# Designing a minibinder for pyridoxamine 5-phosphate oxidase

The target is pyridoxamine 5-phosphate oxidase: MASWQEFERQAPALAEVARRLMEGCRGRVLATLRKDGSPRVSGIETIWRDGELWTGSMPRAVKAFDLRRDPRMAIHVASAEPDVEEPSAWEGDVKLAGRAVEVTDPEVLEPFQLPGSDSHLFRIELAKVVWTRIEGDEMGHGRLA

The starting binder: MSEVLESVEADGYRIEAFEGEKEGKKGNKIKIINPEGEVVYEFPVPAERPFTAEQLEKIIAEYDYGFNVNNFLEFVERLAQ

Here is the predicted structure of the unmutated complex.
């Protein structure tokens, strides 16, 4: 597992694309595991702060309990589809796999304006990052540890 | 406990609106309930009219999406206008 910062040092071009696509839309999808192991998907907000990638949940959201039980997760982001006349203009999809680890230290929560709330904050740890695109696509891998 | 004015289920949550007030004004009180029946969030909203089912669905979706409580509450207040 690698932090976002470690991933970015290892594969700066891939990290730049992944961040751009994730910042470009609300359509980021998080996959988590229910108690019985079945999948759950949720839309998420993401924040880059202090060289790390973060997400969270409102108080006692069901995805937060999924992650406390089993922090394994995946994130999918798709860019807007291109005009059918210009398929190579499609910026592609990004997939991340790894863990979302809850952070409860009030000093870490403060910059996110979460102190005194029951909101949950998670730091993302990465095992794999893939960028898929059309131009005779060779998937970009952020091989992390 | 007040009577439920409107209730919707979406995305594994149930949301219920009740009569309430905020800062002395008439409004709604909202409860968000998880699939196990636990109230996971409860708050007043300064709205003079009851929320519609469609509005409650939007509130559930925003609750499931974000993680900043202030942004969430601001969204709900704008929706109530």
């Amino acid at each position: 597992m690698a932090s976002w910062q470690e991933f970015e040092r290892q594969a700066p071009a891939l990290a730049e694309v992944a961040r751009r696509l994730m910042e470009g839309c609300r359509g980021r999808v998080l996959a988590t595991l229910r108690k019985d192991g079945s999948p759950r998907v949720s839309g998420i907000e993401t924040i880059w702060r202090d060289g790390e990638l973060w997400t969270g949940s409102m108080p006692r959201a069901v995805k937060a309990f999924d992650l406390r039980r089993d922090p394994r997760m995946a994130i999918h982001v798709a860019s807007a589809e291109p005009d059918v006349e210009e398929p190579s203009a499609w910026e592609g999809d990004v997939k991340l796999a790894g863990r979302a680890v809850e952070v409860t230290d009030p000093e870490v929560l403060e910059p996110f304006q979460l102190p005194g709330s029951d909101s949950h904050l998670f730091r993302i740890e990465l095992a794999k990052v893939v960028w898929t695109r059309i131009e005779g696509d060779e998937m970009g891998h952020g091989r992390l540890a | 406990m007040s009577e439920v004015l409107e209730s919707v289920e979406a995305d594994g949550y149930r949301i219920e609106a009740f009569e309430g007030e905020k800062e002395g004004k008439k409004g709604n009180k909202i409860k968000i309930i998880n699939p196990e029946g636990e109230v996971v969030y409860e708050f007043p909203v300064p709205a003079e009219r009851p929320f519609t089912a469609e509005q409650l669905e939007k509130i559930i979706a925003e609750y499931d999406y974000g993680f900043n409580v202030n942004n969430f509450l601001e969204f709900v207040e704008r929706l109530a206008q």

Every structure here is computed, and every change in binding reflects a prediction model's assessment of the interface rather than a measurement.

## F72I

What happens when F72, in the binder's second helix, becomes isoleucine?

Prediction: The design is far less likely to bind, by the model. F72 rests against target M58, and with isoleucine the binder cannot be placed reliably. The shorter, branched side chain probably covers the methionine less well than a broad ring. The starting design remains the running best.

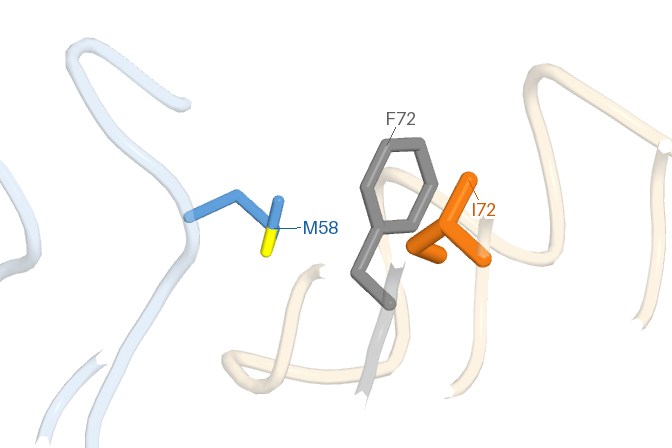
F72I beside target M58, with the old side chain gray, the new one orange and the target blue. Throughout, dashed lines are the polar contacts of just the one model drawn; the text counts only contacts that most of the models share.

## E62Y/V69P

How does the binder fare with tyrosine at 62 in its first helix and proline at 69 in its second?

Prediction: It ranks about the same, and neither mutation is kept. Position 62 gives up its salt bridge to target R26 and only grazes E45. Proline keeps valine's contact with target M58 but exchanges P59 for S117. Binder Y41 gains packing while Y65 loses some, so the changes may offset each other.

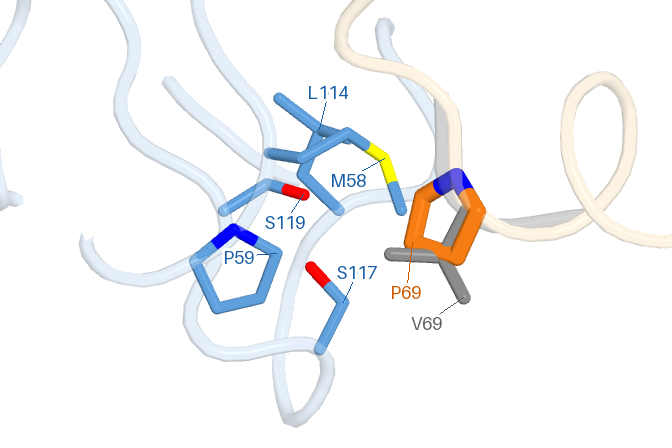
V69P with target M58, P59 and S117.

## F67T

What follows from replacing F67, in the loop between the binder's helices, with threonine?

Prediction: The modelled interface improves, making this the running best. Threonine loses the ring's packing against target E45, I47 and T55, but still touches G56, S57 and L114. It adds hydrogen bonds to E45 and the G56 backbone, suggesting that satisfying these polar groups is worth more than the lost bulk.

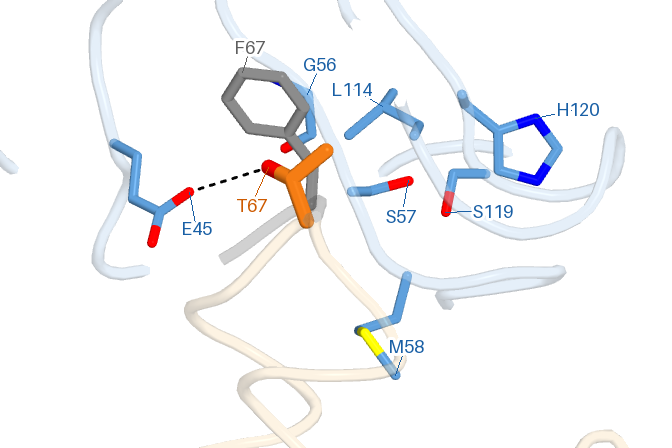
F67T among target E45, G56, S57 and L114.

## V40A

Does it matter if V40, on the binder's fourth strand, becomes alanine?

Prediction: Predicted affinity is essentially unchanged, and the running best stands. Both side chains lie against target R60, so a methyl group appears sufficient. Elsewhere, binder N34 gains a hydrogen bond to the R60 backbone, while binder Y13 loses touch with target A61.

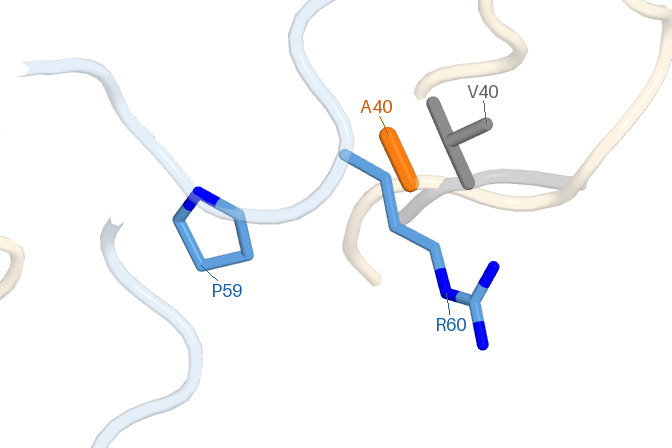
V40A near target P59 and R60.

## N70W

What does tryptophan do in place of N70, in the binder's second helix?

Prediction: This design ranks far lower and is set aside. Asparagine sits against target P115, whereas the variant has no dependable placement. The large indole ring may not fit beside that target loop.

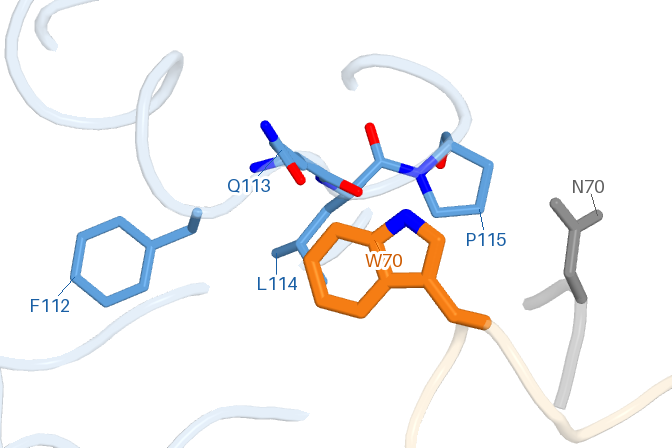
N70W, overlaid on the earlier design's pose, with target F112, Q113, L114 and P115.

## D11S/V69L

Suppose binder loop residue D11 becomes serine and helical V69 becomes leucine. What is the result?

Prediction: Predicted affinity decreases sharply, so both are dropped. D11 only brushes target R40, while V69 nestles against target M58 and P59. Leucine might crowd that site, but the model settles on no clear complex and the mutations cannot be separated.

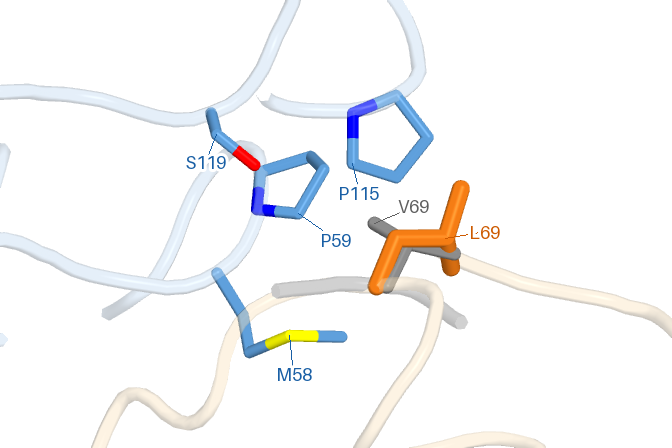
V69L, superimposed on the earlier design's pose, near target M58 and P59.

## E62M/T67G

Where does a design rank with methionine at helix position 62 and glycine at loop position 67?

Prediction: It ranks lower than the running best, and its docking is uncertain. Methionine cannot form the salt bridge to target R26, and glycine has no side chain to hydrogen-bond with target E45 or G56. Either loss could matter, as could a more flexible loop.

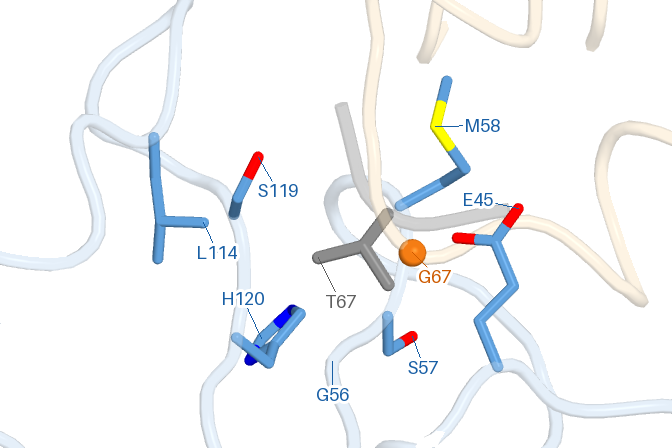
T67G with target E45, G56, S57 and L114.

## G12W/Y13I

How about tryptophan for binder loop residue G12, with isoleucine for Y13 on the second strand?

Prediction: The modelled interface deteriorates severely, and the pair is discarded. G12 hardly reaches target V62, but Y13 lies against A61 and V62 and hydrogen-bonds to the V62 backbone. Losing the tyrosine or adding bulk to the loop may explain why no trustworthy pose emerges.

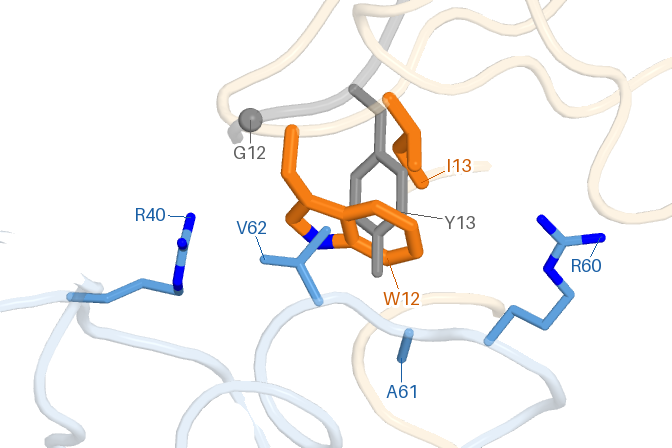
G12W/Y13I near target R40, A61 and V62.

## T67S

What changes when the binder's loop carries serine instead of threonine at 67?

Prediction: Binding becomes less likely, by the model, so threonine stays. Serine keeps the hydrogen bond to target E45 but loses the one to the G56 backbone, along with the L114 contact. Binder E62 also ends up near the like-charged E45. Threonine's methyl group plausibly supplies packing and helps orient the hydroxyl.

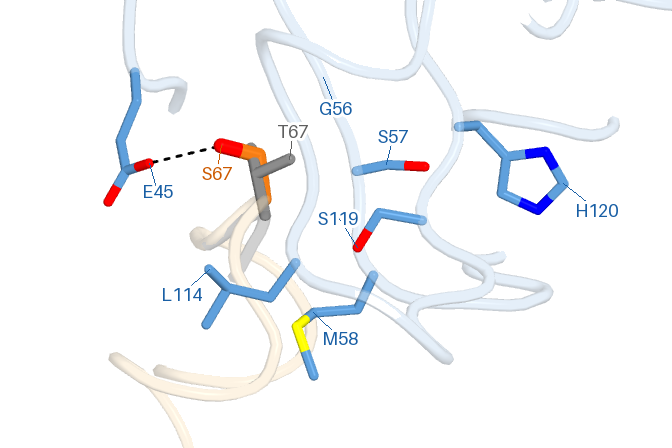
T67S among target E45, G56, S57 and L114.

## E62P/Y65N

How does the binder's first helix respond to proline at 62 and asparagine at 65?

Prediction: The design falls far below the running best, with no reliable binding geometry. Y65 spreads across target R26, G43, I44 and E45 and hydrogen-bonds to R28, a span that asparagine is unlikely to cover. Proline removes the charge that pairs with R26 and may also distort the helix.

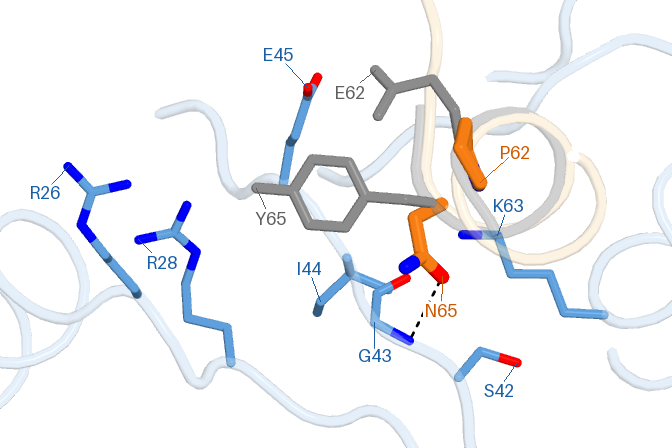
E62P/Y65N with target R26, R28, G43, I44 and E45.

## Y13A/Y63L

What if binder Y13 becomes alanine and Y63, in the first helix, becomes leucine?

Prediction: By the model, binding is much less likely, and both tyrosines are retained. Y13 hydrogen-bonds to the target backbone at V62, and Y63 does so at P59 while touching M58. Neither replacement offers a ring or a hydroxyl, which may be why the binder's position becomes uncertain.

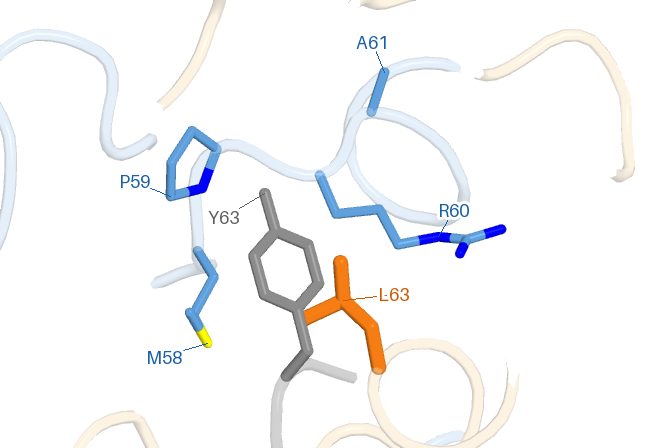
Y63L beside target M58, P59, R60 and A61.

## Y13W/Y63F

And if those same binder positions take tryptophan at 13 and phenylalanine at 63?

Prediction: Predicted affinity again decreases steeply, leaving the running best in place. Both residues remain aromatic, yet the model finds no convincing arrangement. The tyrosine hydroxyls may be needed to engage the target backbone, although tryptophan's size is another possible cause.

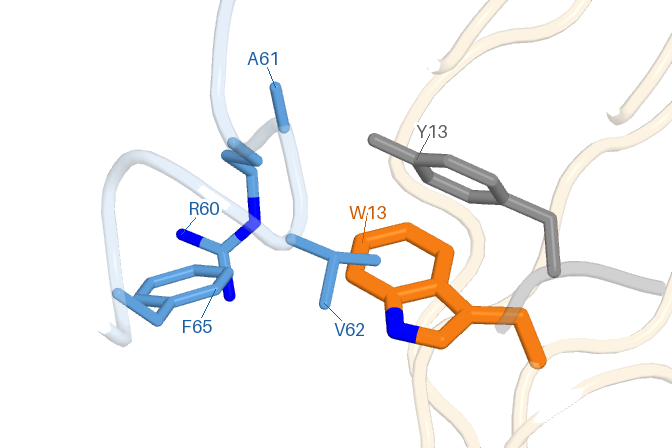
Y13W near target A61, V62 and F65.

## G66M/V69P

What comes of methionine at binder loop position 66 together with proline at 69?

Prediction: The modelled interface improves greatly, and this becomes the running best. M66 preserves glycine's backbone hydrogen bond with target M58 and adds packing against E45. P69 keeps valine's contacts with target M58 and P59 and also reaches P115 and S117. Binder Y63 now engages target A61 as Y13 lets go of it.

Proline often suits the start of a helix and may steady this one. Since V69P brings no net gain alongside E62Y, the benefit could come from methionine or from the combination.

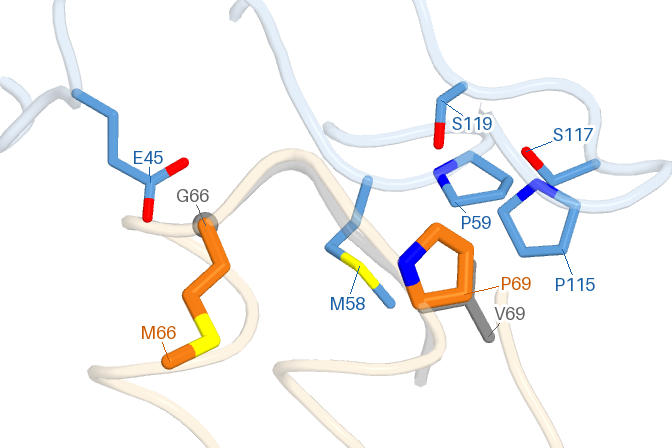
G66M/V69P with target E45, M58, P59, P115 and S117.

## Y41F/T67Q

How does the design respond to phenylalanine at 41, on its fourth strand, and glutamine at 67?

Prediction: It ranks much lower and is not carried forward. F41 holds on to target M58 but loses P59. Q67 reaches target I47 and still bonds to the G56 backbone, but the side-chain hydrogen bond to E45 and the backbone bond to S119 disappear. Binder Y63 and P69 also lose contacts, so the longer glutamine may be shifting its neighbours.

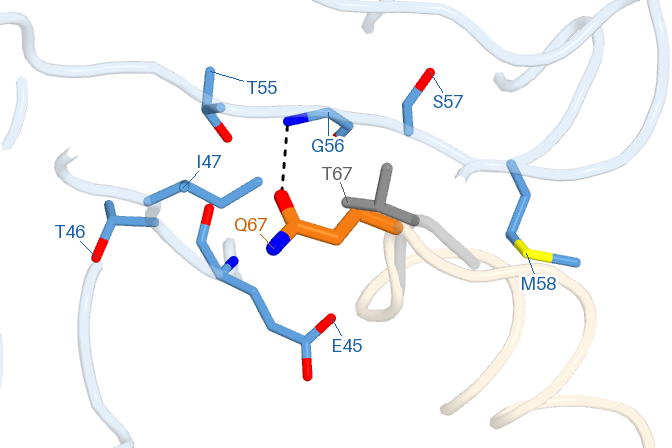
T67Q among target E45, I47 and G56.

## E38G/V40A

What is the effect of glycine at 38 and alanine at 40, both on the binder's fourth strand?

Prediction: Predicted affinity increases, and both mutations join the running best. The salt bridge from E38 to target R60 goes, while A40 still touches R60. Binder N34 gains a hydrogen bond to the R60 backbone, binder E36 meets target F65, and target A61 passes from binder Y63 back to Y13.

Smaller side chains may let the strand settle differently against the target. The neutral result for V40A alone points toward E38G, though that comparison comes from an earlier background.

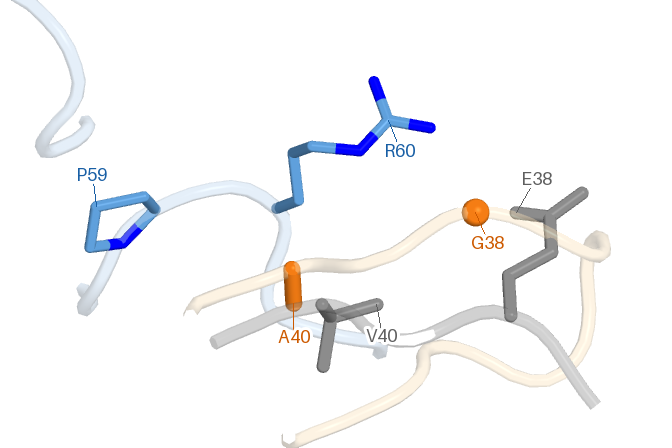
E38G/V40A beside target P59 and R60.

## E36F

What does phenylalanine do in place of binder loop residue E36?

Prediction: The modelled interface deteriorates, so glutamate remains. Either residue lies against target F65, but only glutamate forms a salt bridge with target R69. That charge pairing seems more useful than an aromatic ring here. Binder N68 also loses its contact with target L114.

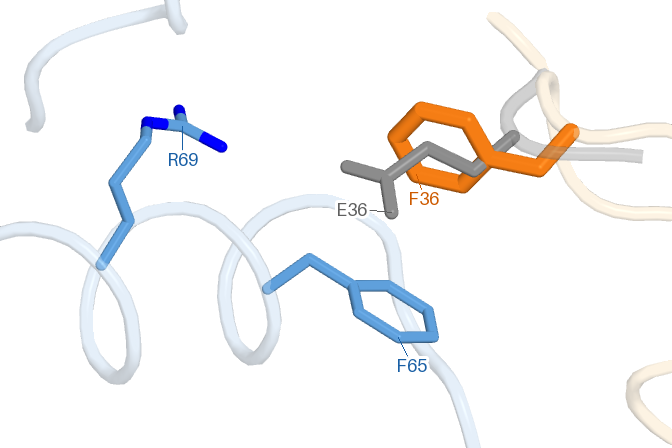
E36F with target F65 and R69.

## Y65R/F72N

Within the binder's helices, what follows from arginine at 65 and asparagine at 72?

Prediction: The model rates this design far less likely to bind than the running best. Both new residues engage target E45, R65 by a salt bridge and N72 by a hydrogen bond, but binder T67 loses its own side-chain bond there. R65 also sits near the positive target R26 and gives up most of tyrosine's packing, while N72 leaves target M58. The new polar contacts apparently cannot repay these costs.

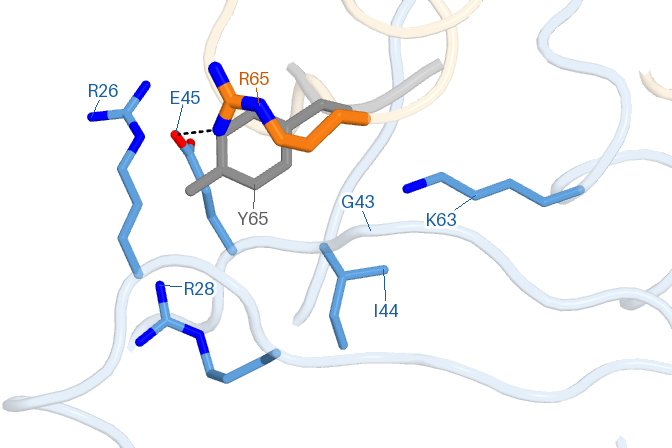
Y65R near target R26, R28, G43 and E45.

## G38E/M66S

Suppose glutamate returns to binder strand position 38 while loop residue M66 becomes serine. Where does that rank?

Prediction: It ranks far lower, and the running best is unchanged. E38 only skims target F65, without recovering its salt bridge to R60, and binder E36 loses its hold on target F65 and R69. S66 keeps the backbone bond with target M58 and even packs against it, so the contacts at 66 do not explain the drop.

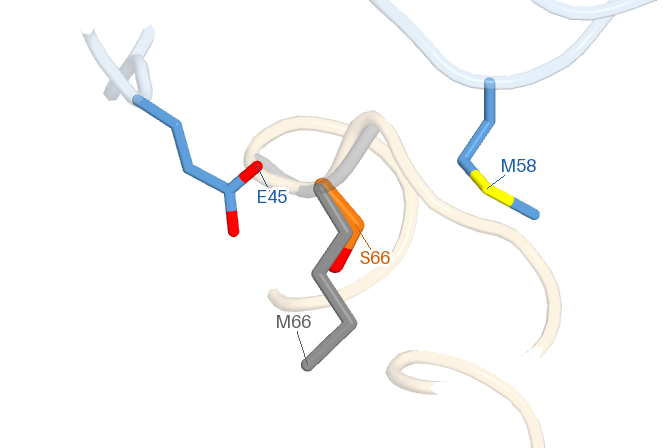
M66S with target E45 and M58.

## N34H/Y65F

What happens with histidine at 34, on the binder's third strand, and phenylalanine at helix position 65?

Prediction: Predicted affinity decreases, and neither mutation is adopted. H34 touches target R60, V62 and F65 but lacks asparagine's hydrogen bond to the R60 backbone. The binder's new phenylalanine preserves tyrosine's packing without its hydrogen bond to target R28. Binder E36 also loses its salt bridge, so lost polar interactions are a likely cause.

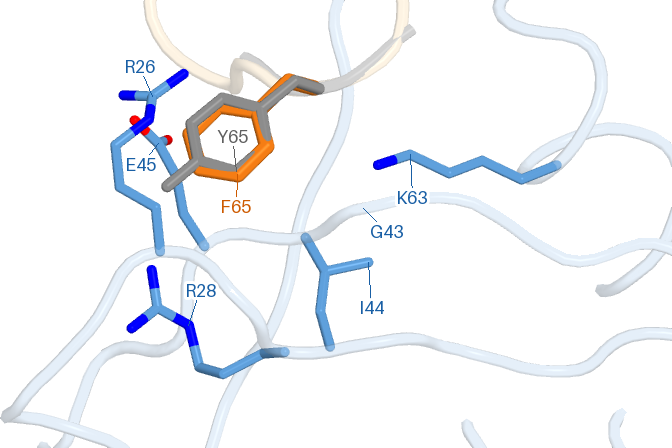
Y65F among target R26, R28, G43, I44 and E45.

## What this target wants from a binder

The best design overall carries E38G/V40A/G66M/F67T/V69P and ranks far higher than the start.

Its sequence: MSEVLESVEADGYRIEAFEGEKEGKKGNKIKIINPEGGVAYEFPVPAERPFTAEQLEKIIAEYDYMTNPNNFLEFVERLAQ

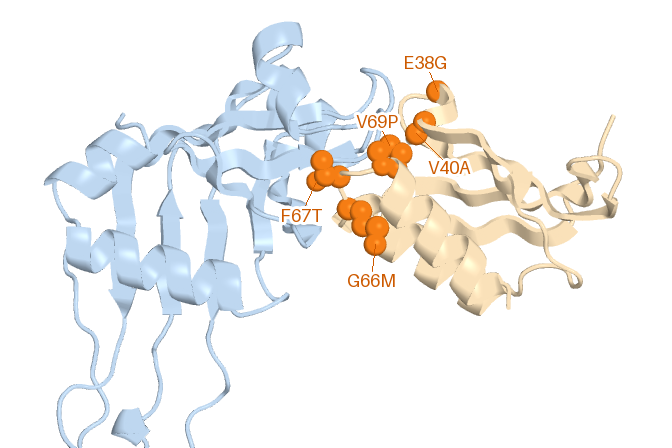
The final complex, with the target pale blue, the binder pale orange and the side chains that differ from the start as orange spheres.

The predictions favor an interface centred on binder positions 62 to 72. Tyrosine at 63 and 65 supplies both packing and hydrogen bonding, and phenylalanine at 72 covers target M58. Position 67 does best with threonine, compact and able to bond with target E45 and G56. Methionine at 66 and proline at 69 are favored as a pair. Glutamate at 62 pairs with target R26, though it may be replaceable.

Around this core, the model prefers binder Y13 and N34 along the target backbone from R60 to V62, an acidic residue at 36 facing target R69, and small residues at 38 and 40 together.

The predictions argue against tryptophan at 70, isoleucine at 72, serine at 67 and phenylalanine at 36. Paired mutations also counsel against removing the interface tyrosines' hydroxyls or placing a positive charge beside target R26, although those designs cannot assign the loss to one residue.